# A helical minibinder at the surface of a HAD family hydrolase

The starting design is an 87-residue minibinder that lays two helices, joined by a loop, against a HAD family hydrolase from Bacteroidota. Everything said here about structures and binding comes from computed predictions, not measurements.

Target: MVISFDLDDLLIPGTKKFDTESQNLFQKITGVEKIRKGTIALFRELRERGHSIYIYTSSYRKQSSINFIFKSHGIPVDFAINRQIHNKELKERKNISSKLPSAFGIDLHIDDSDGVAIEGERFNFRIIIIKEDDCNWIKSILNKI

Starting design: GLRGAGDGDDDEAREELRAFLLFMAEFVFEQLEDLQEMMDELRRKMEENPDLDEEEREEREEEERRNRRRFRQLQQKLQFLMKLAAA

Modelled complex:
């Protein structure tokens, strides 16, 4: 499957907080962004099962910046969709939904936003909602694939 | 190790440390440049689209706050690294 993940407030702490993967001294000193604890294990398991891993964010973060975050943690992603790419691909349809995973060949999207879950029902794309305090989020994902 | 036993080696080690600190500072600076460009683009997009619905406008404003916070944090790290490299 092609499985996509939201970025901010799902995998990267922002206004929502959760435990993060440990960082080496270089990452700490240079301020490389932290990622949610369990992401490394999850992405490796998804790779082992033969899945593709995308990032799909509504932010204007550059693709290169997104790719670097995951590469620096040893878990490079296959493709990153930011708001610019979303807008360019969807054109006139860019505002019908905050995300439209089906337009990018995504089979399952993981997000923290209940609004995206409503969009999944409206536009018929499969989604799993993960909250910041969910200690079993990896298991919830792996049980559904 | 014993510092008194290798004065020439101490100067070389100090220069290697300085070079590494400057390398880290350059890395932080590149992150700041990318972030500034992203912040400028976001502002431009919001100005071009004054009729954003309330939900999307709030999301863009939150993105700006996150970017500004991260920019300040990276600035502090750069200043710290430059001070260490200058010492």
């Amino acid at each position: 499957m092609v499985i996509s993940f939201d970025l901010d407030d799902l995998l990267i702490p922002g206004t929502k907080k959760f435990d993060t993967e440990s960082q080496n001294l270089f990452q700490k000193i240079t301020g490389v962004e932290k990622i949610r604890k369990g992401t490394i294990a999850l992405f490796r398991e998804l790779r082992e099962r033969g899945h593709s891993i995308y990032i799909y964010t509504s932010s204007y973060r550059k693709q290169s910046s997104i790719n670097f975050i995951f590469k620096s943690h040893g878990i490079p992603v296959d493709f990153a969709i930011n708001r610019q790419i979303h807008n360019k691909e969807l054109k006139e349809r860019k505002n019908i939904s905050s995300k439209l995973p089906s337009a990018f060949g995504i089979d399952l999207h993981i997000d923290d936003s209940d609004g995206v879950a409503i969009e999944g029902e409206r536009f018929n794309f499969r989604i799993i909602i993960i909250k910041e305090d969910d200690c079993n989020w990896i298991k919830s994902i792996l049980n559904k694939i | 190790g014993l510092r008194g036993a290798g004065d020439g080696d101490d100067d070389e080690a100090r220069e290697e440390l300085r070079a590494f600190l400057l390398f880290m500072a350059e890395f932080v600076f590149e992150q700041l440049e990318d972030l500034q460009e992203m912040m400028d683009e976001l502002r431009r997009k919001m100005e071009e689209n004054p009729d954003l619905d309330e939900e999307e406008r709030e999301e863009r404003e939150e993105e700006e706050r996150r970017n500004r916070r991260r920019f300040r944090q990276l600035q502090q790290k750069l200043q710290f690294l430059m001070k260490l490299a200058a010492a």

The binder's first helix runs from the target's Phe26, Ile29 and Thr30 past Lys62 to Tyr60. The second returns alongside, meeting target Arg83, the loop at Ser58 and Ser59, then Glu33 and the backbone around Gly31. This design is the first reference, and each variant mutates the best binder so far.

## The surface around target Phe26 and Thr30

The first variant changes phenylalanine 27 to methionine and leucine 74 to alanine, and predicted affinity falls. Binder Phe27 lies against target Phe26, Thr30, Val32 and Phe68; methionine keeps these neighbours except Val32. Ala74 gives up leucine's faint contact with target Thr30 and Gly31, and binder Met24 and Val28 leave Thr30. Looser nonpolar packing is a plausible cause, though either mutation could be responsible.

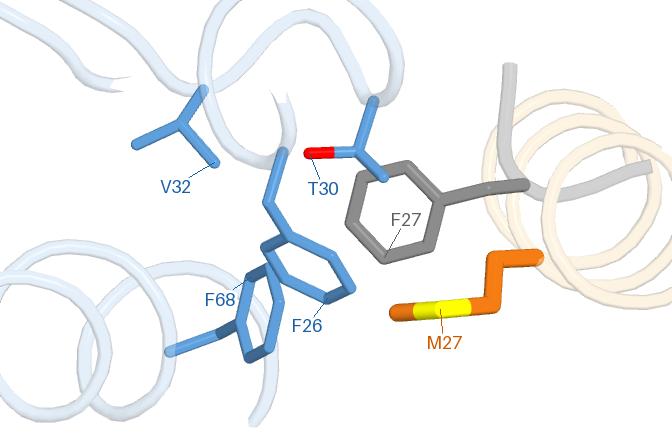
Phenylalanine 27 to methionine beside target Phe26, Thr30, Val32 and Phe68, with the old side chain gray, the new one orange and target residues blue. Here and below, any dashes link polar atoms that lie close in one sampled model; some don't hold up in repeat predictions, and the text doesn't count them.

Phenylalanine 27 to methionine, combined with glutamate 37 to proline, leucine 74 to isoleucine and leucine 81 to glycine, scores far below the reference. No reliable binding arrangement emerges. The mutations remove side chains that pair with target Lys62 and cover Ile29, and both proline and glycine tend to destabilize helices, so several causes are possible.

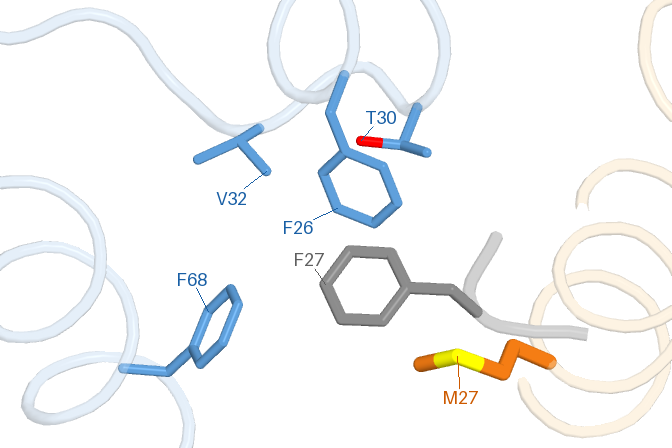
Phenylalanine 27 to methionine, overlaid on the earlier design's pose, with target Phe26, Thr30, Val32 and Phe68.

With methionine 24 to isoleucine and lysine 45 to arginine, predicted affinity falls. Ile24 still meets target Phe26, Ile29 and Thr30, and Arg45 still rests on Tyr60. However, binder Phe23 and Phe27 both lose target Phe26. Branched isoleucine may crowd its aromatic neighbours, although its effect cannot be separated from arginine's.

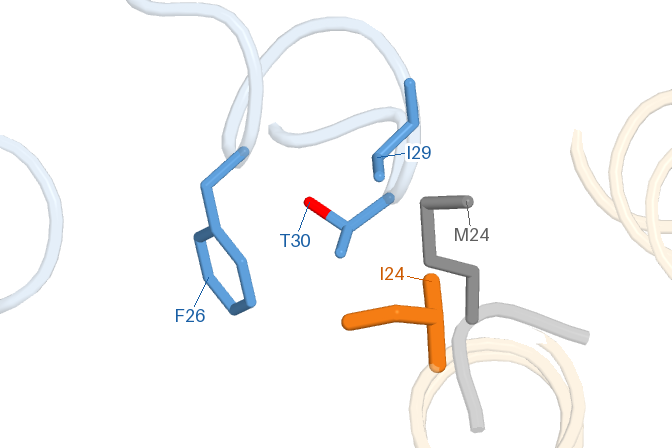
Methionine 24 to isoleucine, with target Phe26, Ile29 and Thr30.

Changing glutamine 31 to leucine scores below the reference. The glutamine hydrogen-bonds to the backbone of target Thr30, whereas leucine only grazes that residue. This position appears better suited to a polar side chain.

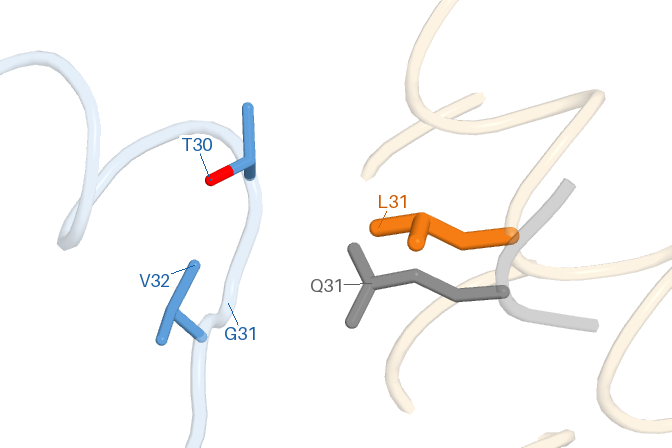
Glutamine 31 to leucine, with target Thr30, Gly31 and Val32.

Predicted affinity falls sharply on mutating arginine 70 to threonine. The arginine hydrogen-bonds to the backbone of target Gly31 and forms a salt bridge with Glu33; with threonine, the binder has no dependable modelled placement. This design may rely on arginine's reach and charge, or may tolerate a branched residue poorly in its helix.

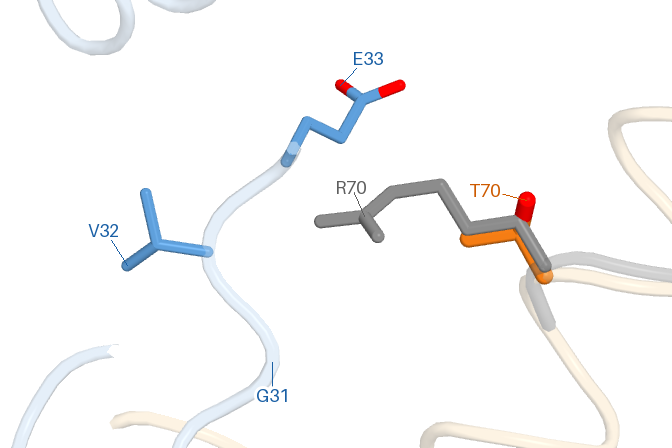
Arginine 70 to threonine, overlaid on the earlier design's pose, with target Gly31, Val32 and Glu33.

The variant with valine 28 to asparagine scores below the reference. Valine sits against target Thr30, which asparagine hardly reaches, and binder Phe23 and Phe27 again lose target Phe26. This small nonpolar contact seems to help seat the surrounding helix.

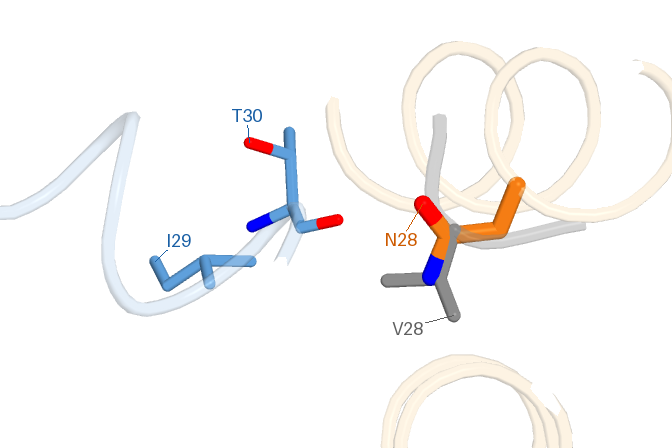
Valine 28 to asparagine, with target Ile29 and Thr30.

## Target Ser59 and the backbone near Gly31

Glutamate 63 to glutamine leaves predicted affinity essentially unchanged. The glutamate contacts target Ser59 and hydrogen-bonds to the Tyr60 backbone, while glutamine merely brushes Ser59. Neither that bond nor the charge appears essential, and the reference keeps glutamate.

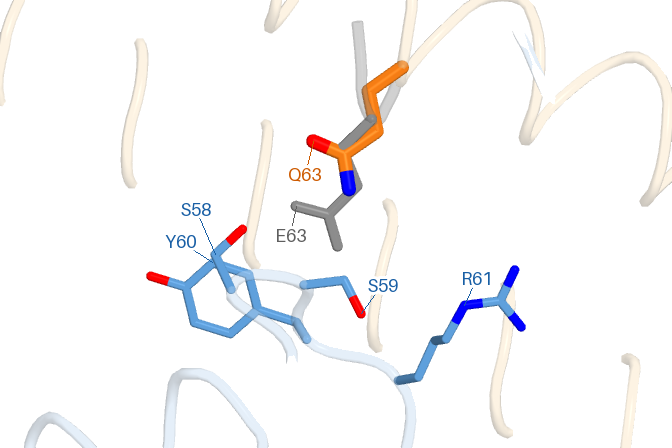
Glutamate 63 to glutamine, with target Ser58, Ser59, Tyr60 and Arg61.

Together, phenylalanine 27 to valine, arginine 60 to leucine, glutamate 63 to leucine and lysine 77 to tyrosine score far below the reference. The predicted complex is too uncertain to read. Valine shrinks a central aromatic side chain, and the other mutations replace residues that bond to the target backbone at Ser58, Tyr60 and Lys28. Their individual costs are unknown.

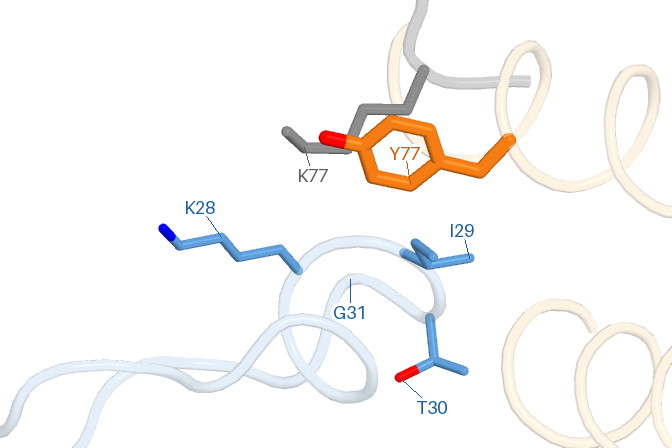
Lysine 77 to tyrosine, with target Lys28, Ile29, Thr30 and Gly31.

Predicted affinity falls with valine 28 to proline. Like asparagine, proline makes only marginal contact with target Thr30. Binder Phe23 also loses target Phe26, and binder Gln31 loses its backbone hydrogen bond, perhaps because proline distorts the helix. The starting design remains the reference.

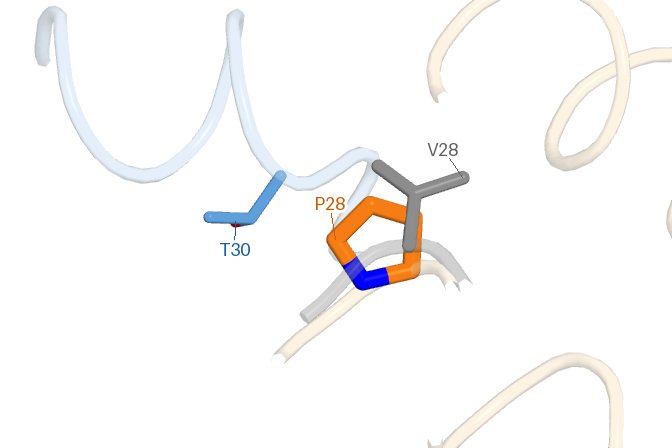
Valine 28 to proline, with target Thr30.

## Around target Tyr60 and Arg83

Mutating glutamate 41 to leucine raises predicted affinity. Glutamate lies at the fringe of target Tyr60 and Gln84, and leucine only skims Gln84, so contacts do not explain the gain. Leucine may favor the helix or spare the interface an unpaired charge. This variant becomes the reference.

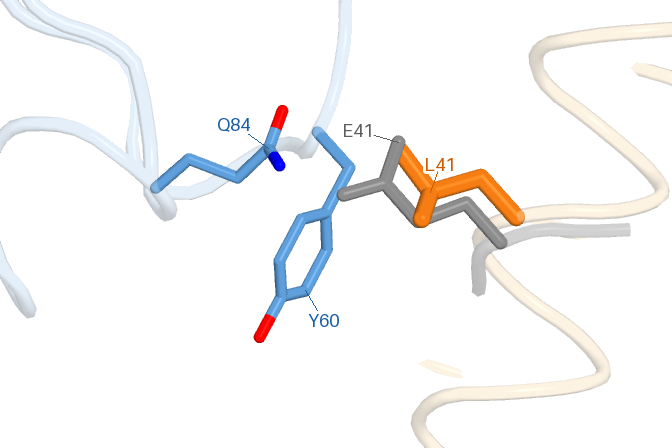
Glutamate 41 to leucine, with target Tyr60 and Gln84.

Lysine 45 to glutamate with glutamate 56 to glutamine scores above the reference. Lysine only rests against target Tyr60; Glu45 keeps that contact, hydrogen-bonds to the tyrosine and forms a salt bridge with target Arg83. Position 56 gives up its own bridge to Arg83 and lies loosely near target Asn95. The arginine thus changes partners, plausibly to a better placed one. Both mutations carry forward, with their separate shares unresolved.

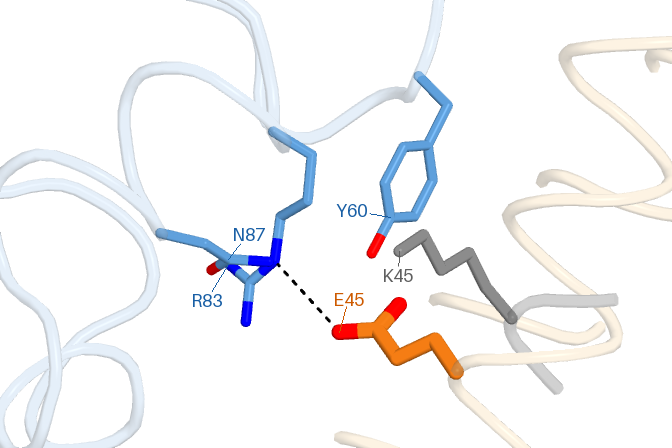
Lysine 45 to glutamate, with target Tyr60, Arg83 and Asn87.

Predicted affinity rises with asparagine 67 to tyrosine. Asparagine has no consistent partner, and the larger tyrosine just reaches target Ser59. Binder Glu62 now contacts target Thr15 and no longer sits close to the like-charged Asp9, while binder Arg66 gains target Gly14. Although binder Leu41 and Leu42 lose contacts, the second helix may sit more favorably. Tyr67 joins the reference.

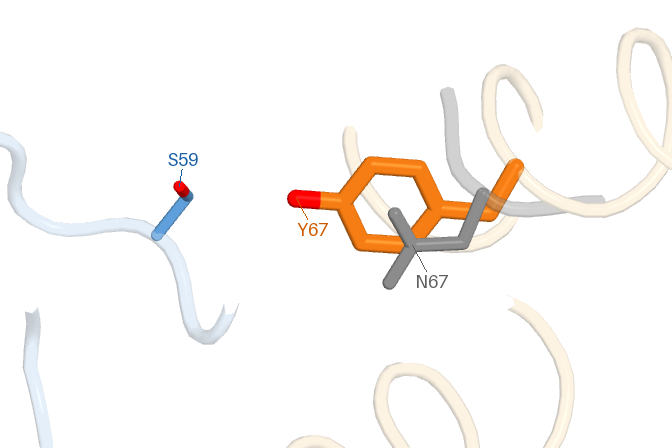
Asparagine 67 to tyrosine, with target Ser59.

A variant combining methionine 38 to serine, leucine 42 to asparagine, aspartate 51 to glycine and lysine 77 to arginine scores above the reference. Ser38 trades methionine's contact with target Arg61 for a hydrogen bond to the Tyr60 backbone. Asn42 lies more closely against that tyrosine than leucine does, and Gly51, in the loop, approaches target Asn95. Arg77 bonds to the target backbone at both Lys28 and Ile29, where lysine bonds only to Lys28.

Elsewhere, binder Gln56 and Arg60 gain backbone bonds to target Asn95 and Ser58, while binder Gln31 loses its bond to target Thr30. Backbone recognition may underlie the gain, but no single mutation can be credited. All are carried forward.

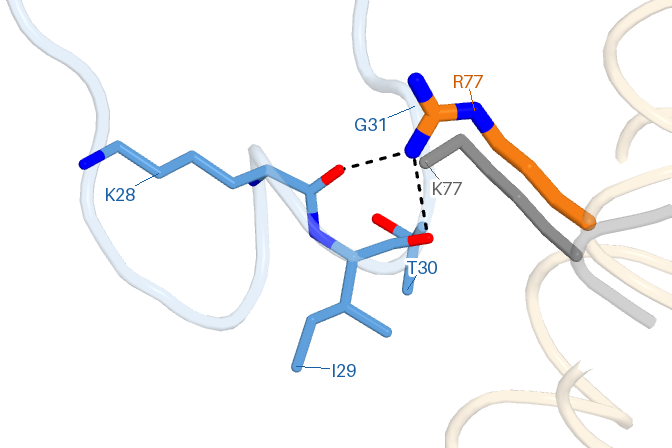
Lysine 77 to arginine, with target Lys28, Ile29, Thr30 and Gly31.

## The polar rim from target Lys62 to Asn95

Aspartate 34 to asparagine lowers predicted affinity. Aspartate forms a salt bridge with target Lys62, whereas its neutral counterpart only skirts Lys62, Ser64 and Ser65. Backbone hydrogen bonds gained elsewhere do not compensate. Since the two side chains are similar in size, charge is the likely difference.

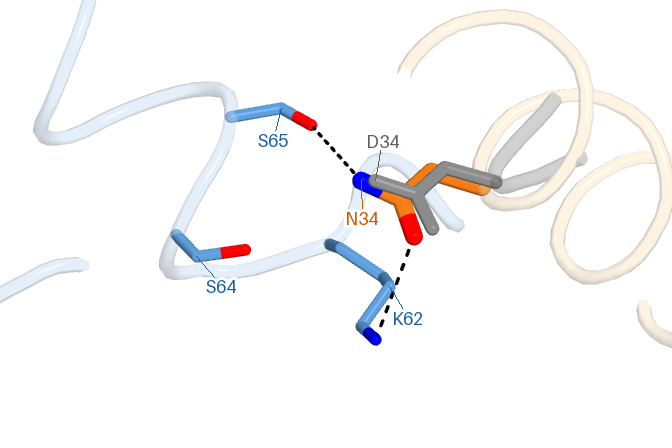
Aspartate 34 to asparagine, with target Lys62, Ser64 and Ser65.

Glutamate 45 to tryptophan scores below the reference. Tryptophan still lies against target Tyr60, but forfeits glutamate's hydrogen bonds to Tyr60 and Asn87 and its salt bridge with Arg83. Lysine and arginine likewise offer only packing here, which suggests that this site rewards an acidic group more than bulk.

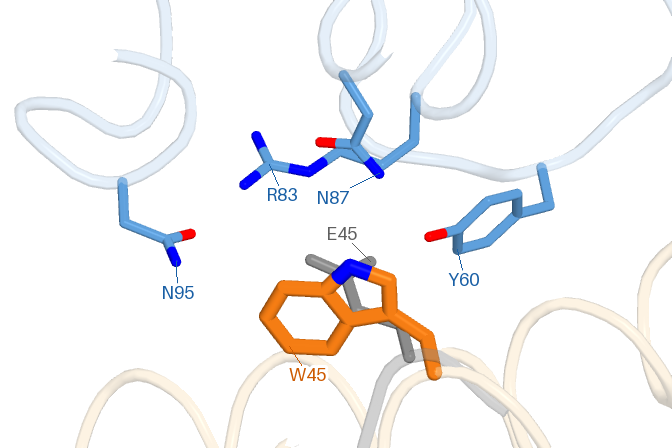
Glutamate 45 to tryptophan, with target Tyr60, Arg83, Asn87 and Asn95.

Predicted affinity holds steady with glutamine 31 to glutamate. In this reference, glutamine only grazes target Ser65. Glutamate hydrogen-bonds to it, and binder Phe20 gains target Phe26, without net benefit. Either polar residue seems acceptable, and glutamine stays.

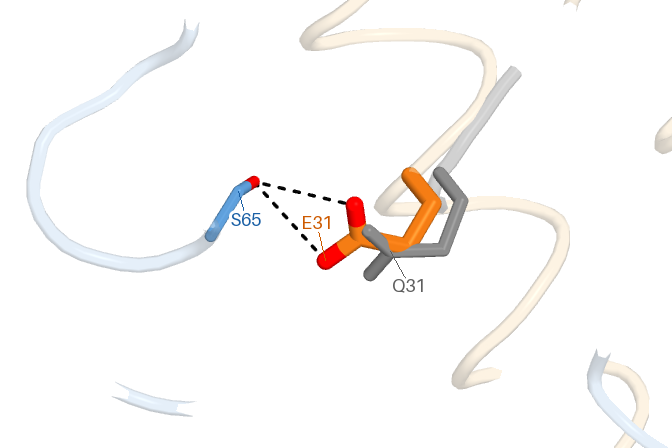
Glutamine 31 to glutamate, with target Ser65.

Leucine 52 to methionine, glutamate 63 to asparagine, arginine 70 to serine and methionine 82 to leucine together score level with the reference, which is retained. Position 52 remains peripheral, and position 82 stays clear of the target. Asn63 keeps target Ser59 while removing a negative charge near Asp8. Ser70 loses arginine's contacts with target Gly31 and Glu33.

Arginine 70 is therefore dispensable in this setting, despite the earlier result with threonine. Its salt bridge is already absent from this reference, and newer contacts or the accompanying mutations may cover the loss.

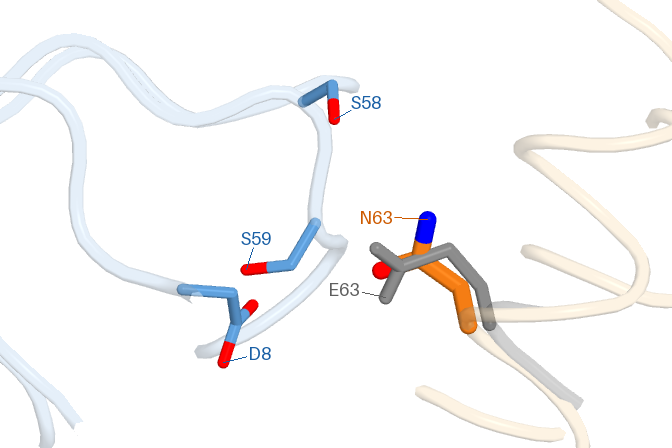
Glutamate 63 to asparagine, with target Asp8, Ser58 and Ser59.

Phenylalanine 20 to serine with serine 38 to alanine makes no clear difference to predicted affinity, and neither is adopted. Ser20 loses a marginal contact with target Phe26. Ala38 still lies against target Tyr60 without serine's backbone hydrogen bond, suggesting that this bond contributes little.

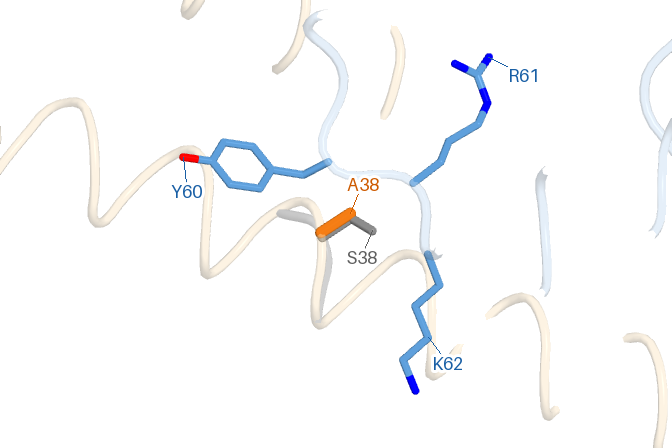
Serine 38 to alanine, with target Tyr60, Arg61 and Lys62.

## The interface as a whole

The best design carries Ser38, Leu41, Asn42, Glu45, Gly51, Gln56, Tyr67 and Arg77. It scores far above the start, with a confidently predicted interface.

Final design: GLRGAGDGDDDEAREELRAFLLFMAEFVFEQLEDLQESMDLNRREMEENPGLDEEQREEREEEERRYRRRFRQLQQRLQFLMKLAAA

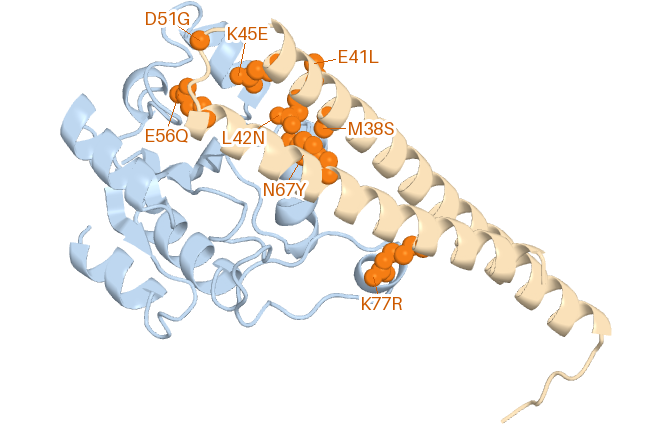
The final complex, with the target pale blue, the binder pale orange and side chains that differ from the start as orange spheres.

The predictions favor nonpolar cover for target Phe26, Ile29, Thr30 and Phe68, supplied by binder Phe23, Met24, Phe27, Val28 and Leu81. They also favor acidic residues facing the target's positive charges: binder Asp34, accompanied by Glu37, at Lys62, and binder Glu45 at Arg83, where it also bonds to Tyr60 and Asn87.

Around target Tyr60, the favored binder has a small residue at 38, leucine at 41, asparagine at 42 and tyrosine at 67, which bonds to the target backbone in the final model. Long, basic side chains at binder positions 60, 70 and 77 reach other backbone sites, though their individual importance is less certain. Position 31 suits a polar residue, and position 63 tolerates neutral amides.

The predictions argue against proline in the contacting helix, loosening the nonpolar patch, and replacing the acids at 34 and 45 with neutral residues. An extra hydrogen bond alone does not ensure higher predicted affinity.